Biochemist: The starting design is an antibody Fv against a WGR domain-containing protein from Pseudomonadota.

Target: MGEKMRLDFRSSGRGYVLELNQDLLGDYVLRRHWFGLTNRKGGMKQQVFAEEEDAMREVARIERSRMRHGYQLK

Starting design: VH: EVQLVQSGAEVKKPGSSVKVSCKASGGALITAIISWVRQAPGQGLEWMGVIFVFISATNYAQKFQGRVTITADESTSTAYMELSSLRSEDTAVYYCARLSPFKPNRPSWGQGTLVTVSS VL: NFMLTQPHSVSESPGKTVTISCTRSSGSIIGRNLQWYQQRPGSAPTTVIYEGSKRPSGVPDRFSGSIDSSSNSASLTISGLKTEDEADYYCQSYDKSNRIWVFGGGTKLTVL

Predicted complex (target, then binder):
Amino acid sequence: MGEKMRLDFRSSGRGYVLELNQDLLGDYVLRRHWFGLTNRKGGMKQQVFAEEEDAMREVARIERSRMRHGYQLK
Amino acid sequence: EVQLVQSGAEVKKPGSSVKVSCKASGGALITAIISWVRQAPGQGLEWMGVIFVFISATNYAQKFQGRVTITADESTSTAYMELSSLRSEDTAVYYCARLSPFKPNRPSWGQGTLVTVSS
Amino acid sequence: NFMLTQPHSVSESPGKTVTISCTRSSGSIIGRNLQWYQQRPGSAPTTVIYEGSKRPSGVPDRFSGSIDSSSNSASLTISGLKTEDEADYYCQSYDKSNRIWVFGGGTKLTVL
Repeated sequence: MGEKMRLDFRSSGRGYVLELNQDLLGDYVLRRHWFGLTNRKGGMKQQVFAEEEDAMREVARIERSRMRHGYQLK
Repeated sequence: EVQLVQSGAEVKKPGSSVKVSCKASGGALITAIISWVRQAPGQGLEWMGVIFVFISATNYAQKFQGRVTITADESTSTAYMELSSLRSEDTAVYYCARLSPFKPNRPSWGQGTLVTVSS
Repeated sequence: NFMLTQPHSVSESPGKTVTISCTRSSGSIIGRNLQWYQQRPGSAPTTVIYEGSKRPSGVPDRFSGSIDSSSNSASLTISGLKTEDEADYYCQSYDKSNRIWVFGGGTKLTVL
């Protein structure tokens, strides 16, 4: 309940998923991965933040970037 | 502990708009989920809508769709609810309530703002 | 798309026990997503139970919450009733995405 946040973005033929959770040390771990909906080609990236505010600012930046690249939040 | 202080009471005429503010202290607004809830005299709590500040995403109750706008200004740590085309049945106390996505189980409530719509 | 149904009013004498029900109309009631608020006249709501049965600091242990899966309902139980318990009580749940808050209609508790 509330230990993981997930945002799911879709564009024509591609997906982009962002997940944020807090680990056992209290750090905020941001995972994101992207993929083609028909070919499953993609990648992933992980970032770690000590502070919730910094993690949420990165989430905001990613959301804006995805919208500029034609994704829509599901 | 996050504290929410709302703007003062307002008296409005039918057909006008009202914008109620909700200023947060003790926590960054970027991390917030802010809901607005109203209560007409003698009535129950009625949810109006929500903003997820970190993605600027909103969701409104169907009843208020088209009349309500919820916004946030991180630079002033303030959320807003604007209700347009006011009617006498919009007379109510309007509350803001704050949650965090990681601590979703106990909202912090503002003190409430009375909006009176009289002709 | 569910509703939470509460009795309009309940009453009981000081020192006695009262139970306020909250029935969910569709889908299973889940304790981790069920809150109870107390609202005194002229005041904002305050949490008395969260996650079905947990009490915030400062809430007396005579307030308790429970879930009954067979009736798809939650209960707020107040034992040792005091006159200051006279208030309106609301149950509330969030949807899975935290996009919608659902309130029960509220129950007026009168302490005679």

How does it sit?

Structural biologist: The structures are predictions, and every binding verdict is computed from their interfaces rather than measured. Numbering is sequential along each chain, with H: and L: marking the binder's heavy and light chains; target residues have no prefix.

The first heavy-chain loop, CDR-H1, lies along a helical face bearing Glu52, Glu53, Met56 and Arg57. CDR-H2 spans that face and the strand residues Met5 and Leu7, while CDR-H3 sets H:Phe102 against Leu20, Asn21 and Tyr28.

Biochemist: H:Ile30 touches Met56 and Arg57, and H:Thr31 touches Glu52 and Met56. Could H:isoleucine 30 to methionine with H:threonine 31 to histidine weaken the interaction?

Structural biologist: Yes, it is predicted to weaken. No reliable pose emerges. These positions may prefer compact, branched side chains, though neither edit can be singled out.

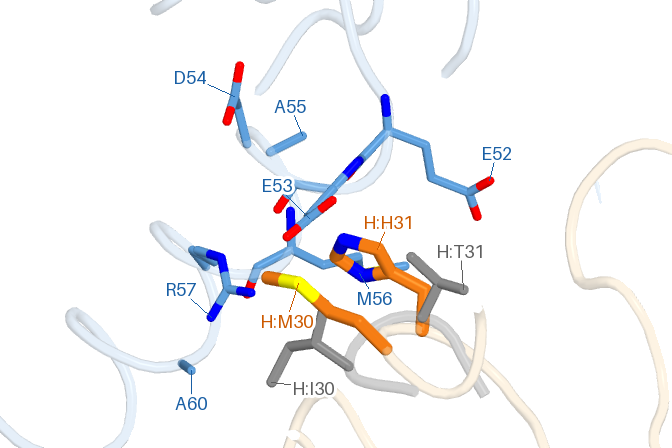
H:Met30 and H:His31 are overlaid on the earlier pose near Glu52, Met56 and Arg57, with old side chains gray, new ones orange and target residues blue. Each close-up shows one of several predicted models, with close polar atoms joined by dashes; the text counts only contacts that most of the models share.

Biochemist: L:Lys96, in CDR-L3, has no consistent target contact. Is L:lysine 96 to phenylalanine a help, a hindrance, or neither?

Structural biologist: Neither, really, in the prediction. The ring finds no lasting partner either, which may explain it, although some heavy-chain contacts shift. The starting sequence remains the working design.

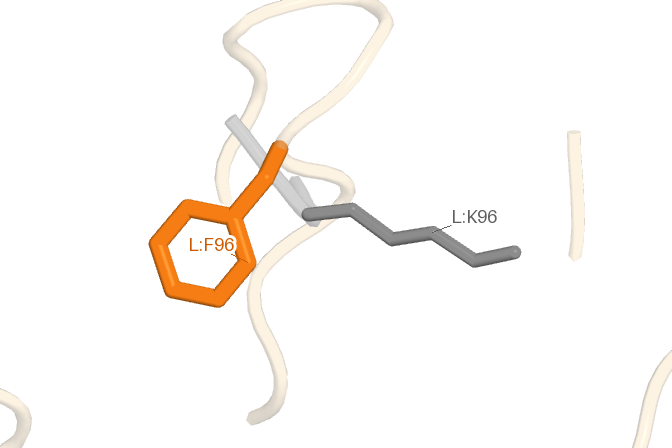
L:lysine 96 to phenylalanine is shown with no target residue near enough to draw.

Biochemist: L:Tyr94 also lacks a regular partner. Does L:tyrosine 94 to proline, together with L:lysine 96 to phenylalanine, give tighter, looser, or the same binding?

Structural biologist: Tighter, as modelled, and both edits enter the working design. L:Phe96 now reaches Met5, while L:Pro94 makes no persistent contact. Since phenylalanine alone changes little, proline may shape the loop to present the ring.

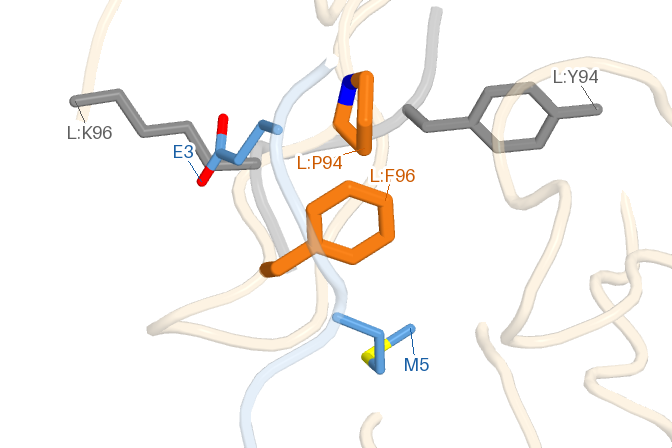
The new L:Pro94 and L:Phe96 appear with Glu3 and Met5.

Biochemist: H:Pro101 rests on Met56, and L:Arg32 in CDR-L1 meets Gly2 and Glu3. Hypothetically, would H:proline 101 to leucine plus L:arginine 32 to tyrosine make binding worse or better?

Structural biologist: Neither, by the prediction, so they are not kept. Leucine contacts Met5 instead, tyrosine retains Glu3, and H:Ser100 loses its hydrogen bond to Glu52. Extra packing elsewhere may offset the losses.

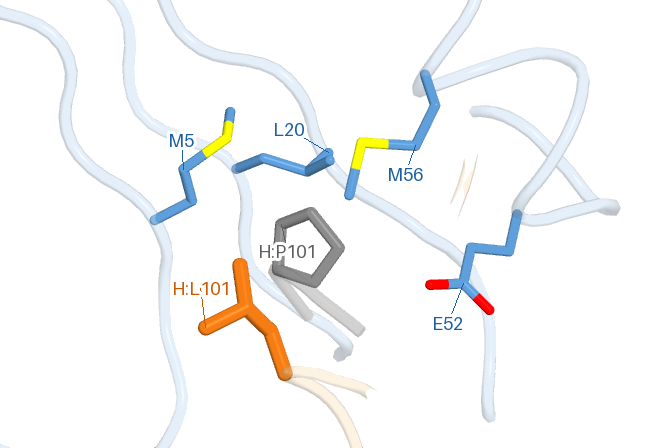
H:proline 101 to leucine is shown among Met5, Leu20, Glu52 and Met56.

Biochemist: In CDR-H2, H:Phe54 lies against Met56 and Val59, and H:Ile55 against Glu63. Does H:phenylalanine 54 to methionine with H:isoleucine 55 to asparagine damage binding?

Structural biologist: It does; predicted binding suffers badly, with no dependable placement. Losing the ring, adding polarity, or both could spoil a largely hydrophobic contact.

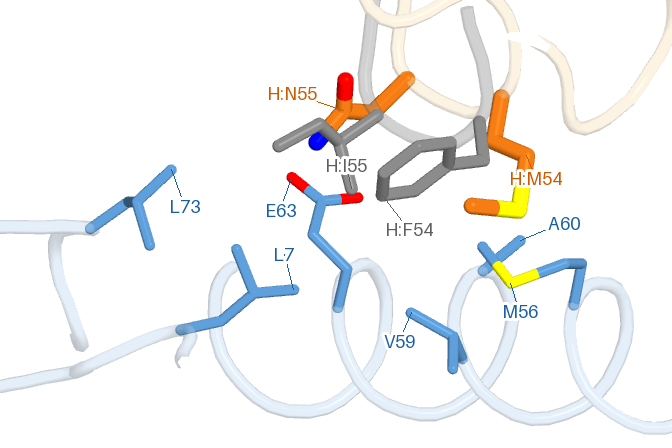
H:Met54 and H:Asn55 are overlaid on the earlier pose beside Leu7, Met56, Val59 and Glu63.

Biochemist: H:Ser100, in CDR-H3, hydrogen-bonds to Glu52. Could H:serine 100 to aspartate weaken the interaction?

Structural biologist: Yes, weakening is expected, and the pose becomes uncertain. A likely cause is replacing a hydrogen-bond donor with a negative charge beside a glutamate.

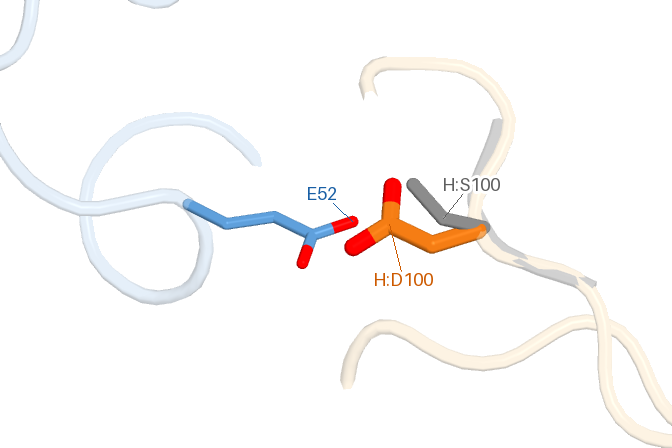
H:serine 100 to aspartate is overlaid on the earlier pose near Glu52.

Biochemist: H:Phe102 nestles among Leu20, Asn21, Tyr28, Glu52, Ala55 and Met56, while L:Arg99 in CDR-L3 grazes Leu73 and Lys74. Is H:phenylalanine 102 to valine with L:arginine 99 to valine a help, a hindrance, or neither?

Structural biologist: A major hindrance in the prediction, leaving no convincing pose. Valine is probably too small to fill the ring's place, though the light-chain edit may contribute.

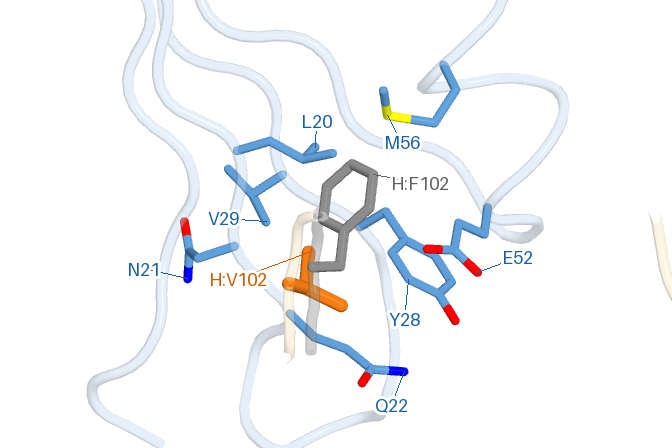
H:phenylalanine 102 to valine is shown with Leu20, Asn21, Tyr28 and Met56.

Biochemist: H:Thr31 contacts Glu52, Glu53 and Met56, and H:Pro101 contacts Met56. Your verdict on H:threonine 31 to valine plus H:proline 101 to tryptophan: tighter, looser, or the same?

Structural biologist: Tighter, as computed, and both join the working design. Valine keeps threonine's partners, while tryptophan covers Met5 and hydrogen-bonds to the Glu3 backbone. The indole plausibly helps by offering both a broad surface and a donor, but this variant cannot apportion the credit.

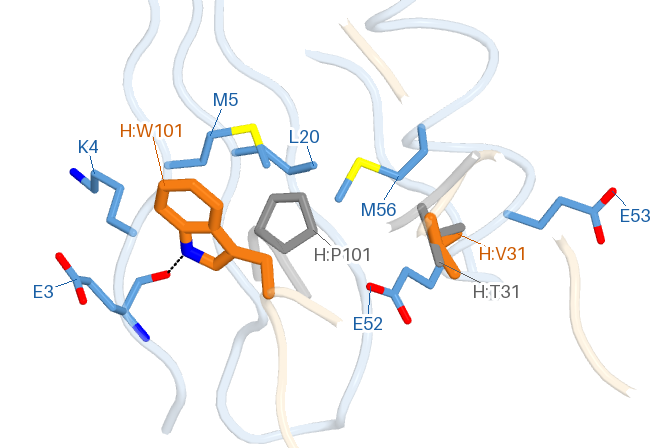
The new H:Val31 and H:Trp101 appear with Glu3, Met5, Glu52 and Met56.

Biochemist: H:Ile55 now touches Leu7 and Glu63. Would H:isoleucine 55 to arginine make binding worse or better?

Structural biologist: Far worse, as modelled, with no trustworthy pose. Although Glu63 offers an opposite charge, this spot seems to need nonpolar packing beside Leu7.

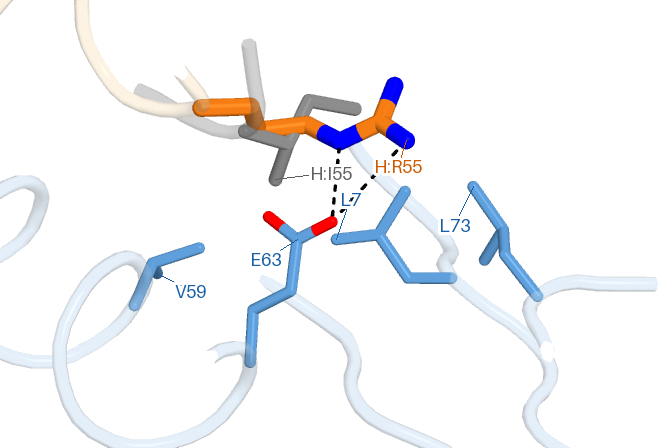
H:isoleucine 55 to arginine is shown near Leu7, Val59, Glu63 and Leu73.

Biochemist: H:Val31 sits against Glu52, Glu53 and Met56. Assess whether H:valine 31 to asparagine damages binding.

Structural biologist: It does; computed binding suffers. Asparagine still touches Glu52 and Met56 and even hydrogen-bonds to Glu52, but loses Glu53. That bond may not repay the cost of stripping water from an amide.

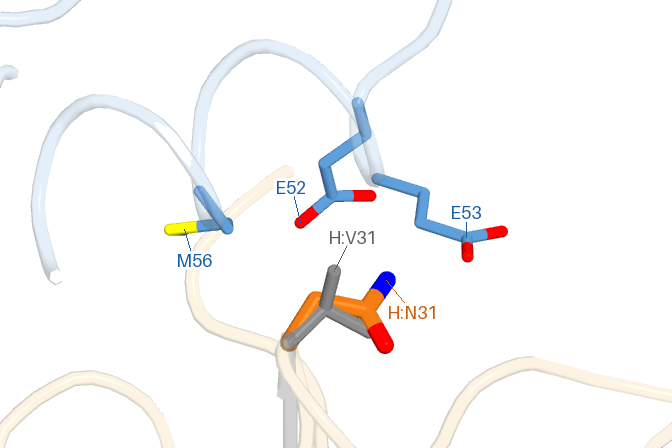
H:valine 31 to asparagine appears beside Glu52, Glu53 and Met56.

Biochemist: H:Phe54 and H:Phe102 both touch Met5 and Met56, and the latter also meets Leu20, Asn21, Tyr28 and Glu52. Could H:phenylalanine 54 to arginine with H:phenylalanine 102 to tyrosine weaken the interaction?

Structural biologist: Yes, it is predicted to weaken greatly, and no clear pose remains. A charge between methionines or a hydroxyl in a snug site could each be responsible.

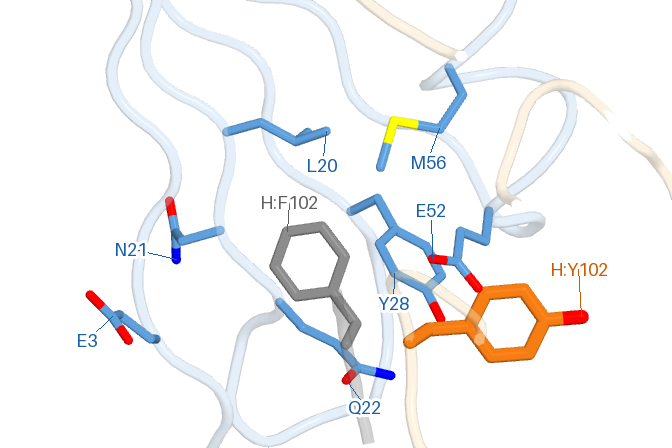
H:phenylalanine 102 to tyrosine is overlaid on the earlier pose near Leu20, Asn21, Gln22 and Tyr28.

Biochemist: Back at H:Val31, against Glu52, Glu53 and Met56, is H:valine 31 to tyrosine a help, a hindrance, or neither?

Structural biologist: A severe hindrance, as predicted. Tyrosine lies along Met56, Arg57 and Ala60, while H:Ala28 loses Glu53 and H:Ile30 loses Glu53 and Met56. Its bulk probably displaces the loop.

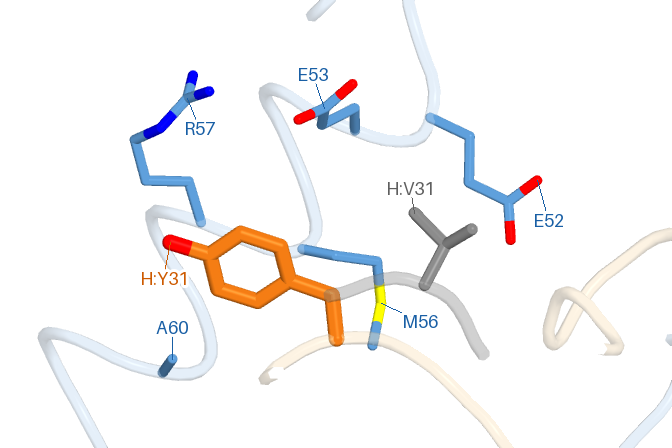
H:valine 31 to tyrosine is shown with Glu53, Met56, Arg57 and Ala60.

Biochemist: H:Trp101 touches Met5 and bonds to the Glu3 backbone. Give a verdict on H:tryptophan 101 to isoleucine: tighter, looser, or the same?

Structural biologist: Looser, in the model. Isoleucine contacts Lys4, Met5 and Met56, but its side chain cannot donate a hydrogen bond. Together with the earlier leucine variant, this suggests that aliphatic packing cannot match the indole.

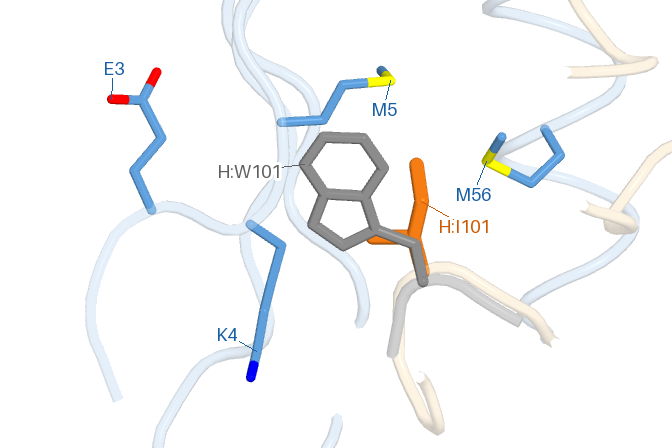
H:tryptophan 101 to isoleucine appears among Glu3, Lys4, Met5 and Met56.

Biochemist: H:Ile30 leans on Glu53, Met56 and Arg57. Hypothetically, would H:isoleucine 30 to histidine make binding worse or better?

Structural biologist: Much worse, by the prediction. Histidine keeps only Arg57, while H:Val31 loses Glu52 and the framework residue H:Glu74 switches its salt bridge from Arg57 to Arg64. The flat, polar ring seems to unseat the binder from the helix.

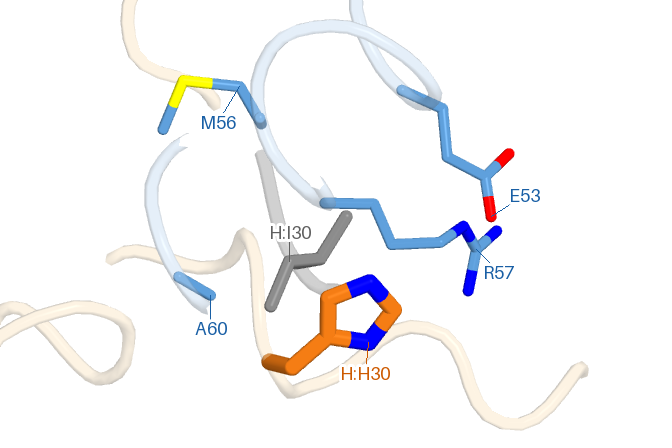
H:isoleucine 30 to histidine is shown beside Glu53, Met56, Arg57 and Ala60.

Biochemist: With H:Ile30 on that helix and H:Phe102 against Leu20, Tyr28 and their neighbours, does H:isoleucine 30 to valine plus H:phenylalanine 102 to leucine damage binding?

Structural biologist: It does; modelled binding suffers heavily, and the binder cannot be placed reliably. Both residues stay hydrophobic but shrink, so size and shape probably matter at one or both sites.

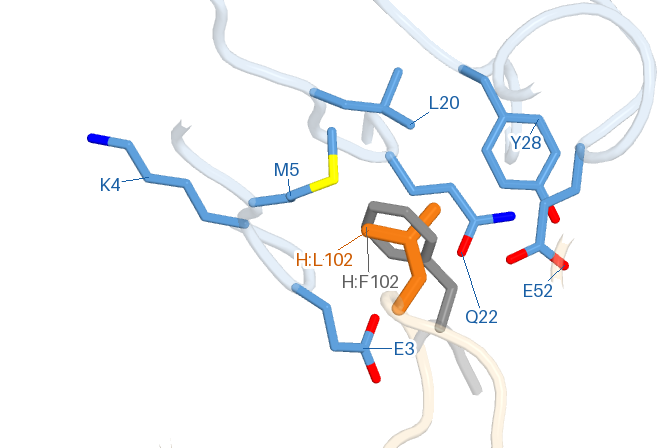
H:phenylalanine 102 to leucine appears with Met5, Leu20, Gln22 and Tyr28.

Biochemist: In the working design, H:Ser100 only brushes Glu52. Could H:serine 100 to threonine weaken the interaction?

Structural biologist: Unlikely; it is predicted to strengthen it, and the edit is kept. Threonine also just skims Glu52, so its own contacts don't explain the gain. H:Trp101 now reaches Met1, and H:Pro104 meets Met1 and Gly2, although H:Phe102 loses Glu52 and Met56. The added branch may tilt CDR-H3 toward the target's N-terminal loop.

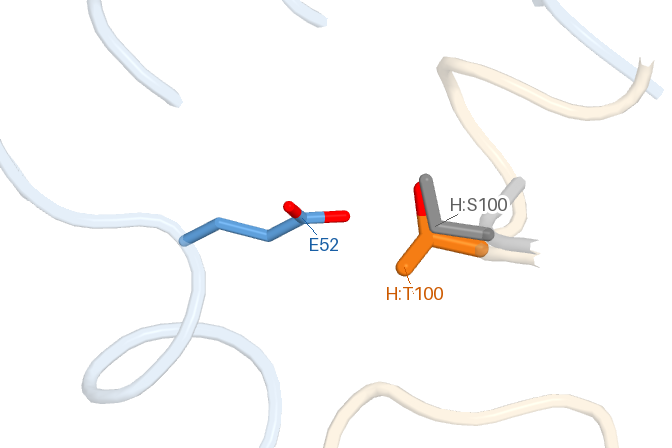
H:serine 100 to threonine is shown beside Glu52.

Biochemist: H:Ile33 in CDR-H1 contacts Met1, and L:Arg32 now grazes Gly2 and Glu3. Is H:isoleucine 33 to leucine with L:arginine 32 to tryptophan a help, a hindrance, or neither?

Structural biologist: A hindrance, as computed. L:Trp32 rests on Glu3, but H:Leu33 lets go of Met1, and H:Trp101 loses a backbone hydrogen bond with Gly2. Either edit could disturb the hold on the N-terminus.

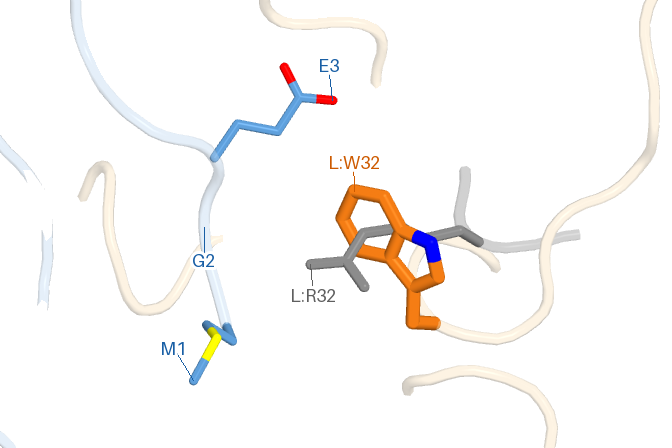
L:arginine 32 to tryptophan appears with Met1, Gly2 and Glu3.

Biochemist: Which design comes out best overall?

Structural biologist: The working design carrying H:Val31, H:Thr100, H:Trp101, L:Pro94 and L:Phe96. Its predicted binding is far better than the starting design's, with moderate confidence in the interface.

Final design: VH: EVQLVQSGAEVKKPGSSVKVSCKASGGALIVAIISWVRQAPGQGLEWMGVIFVFISATNYAQKFQGRVTITADESTSTAYMELSSLRSEDTAVYYCARLTWFKPNRPSWGQGTLVTVSS VL: NFMLTQPHSVSESPGKTVTISCTRSSGSIIGRNLQWYQQRPGSAPTTVIYEGSKRPSGVPDRFSGSIDSSSNSASLTISGLKTEDEADYYCQSPDFSNRIWVFGGGTKLTVL

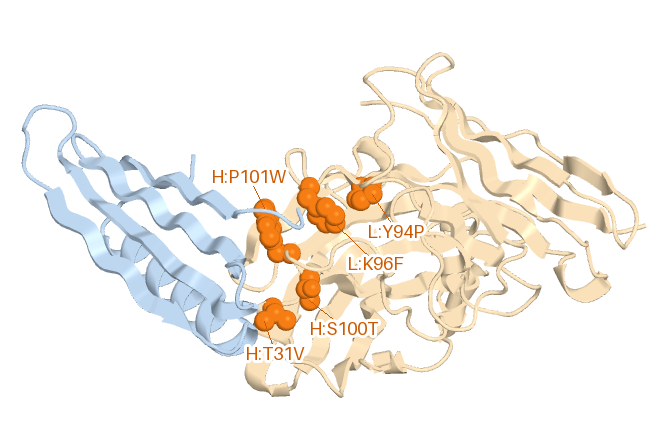
The final complex shows the target in pale blue and the binder in pale orange, with side chains that differ from the start as orange spheres.

Biochemist: So what does this target want from a binder?

Structural biologist: The predictions favor closely fitted hydrophobic side chains. On the helix around Met56, that means branched H:Ile30 and small H:Val31. Beside them, aromatic H:Phe54 bridges Met5 and Met56, and nonpolar H:Ile55 meets Leu7 and Glu63. H:Phe102 appears to need its plain ring against Leu20 and Tyr28, although the evidence for both phenylalanines comes from paired edits.

At the N-terminal loop, they favor H:Trp101 for packing and backbone hydrogen bonds, supported by H:Thr100. H:Ile33, H:Pro104 and L:Phe96 gather around Met1, with L:Pro94 possibly shaping the light-chain loop.

They disfavor charge at H:Ile55, an acid facing Glu52, polar or bulky replacements for H:Ile30 and H:Val31, and smaller substitutes for the heavy chain's interface aromatics.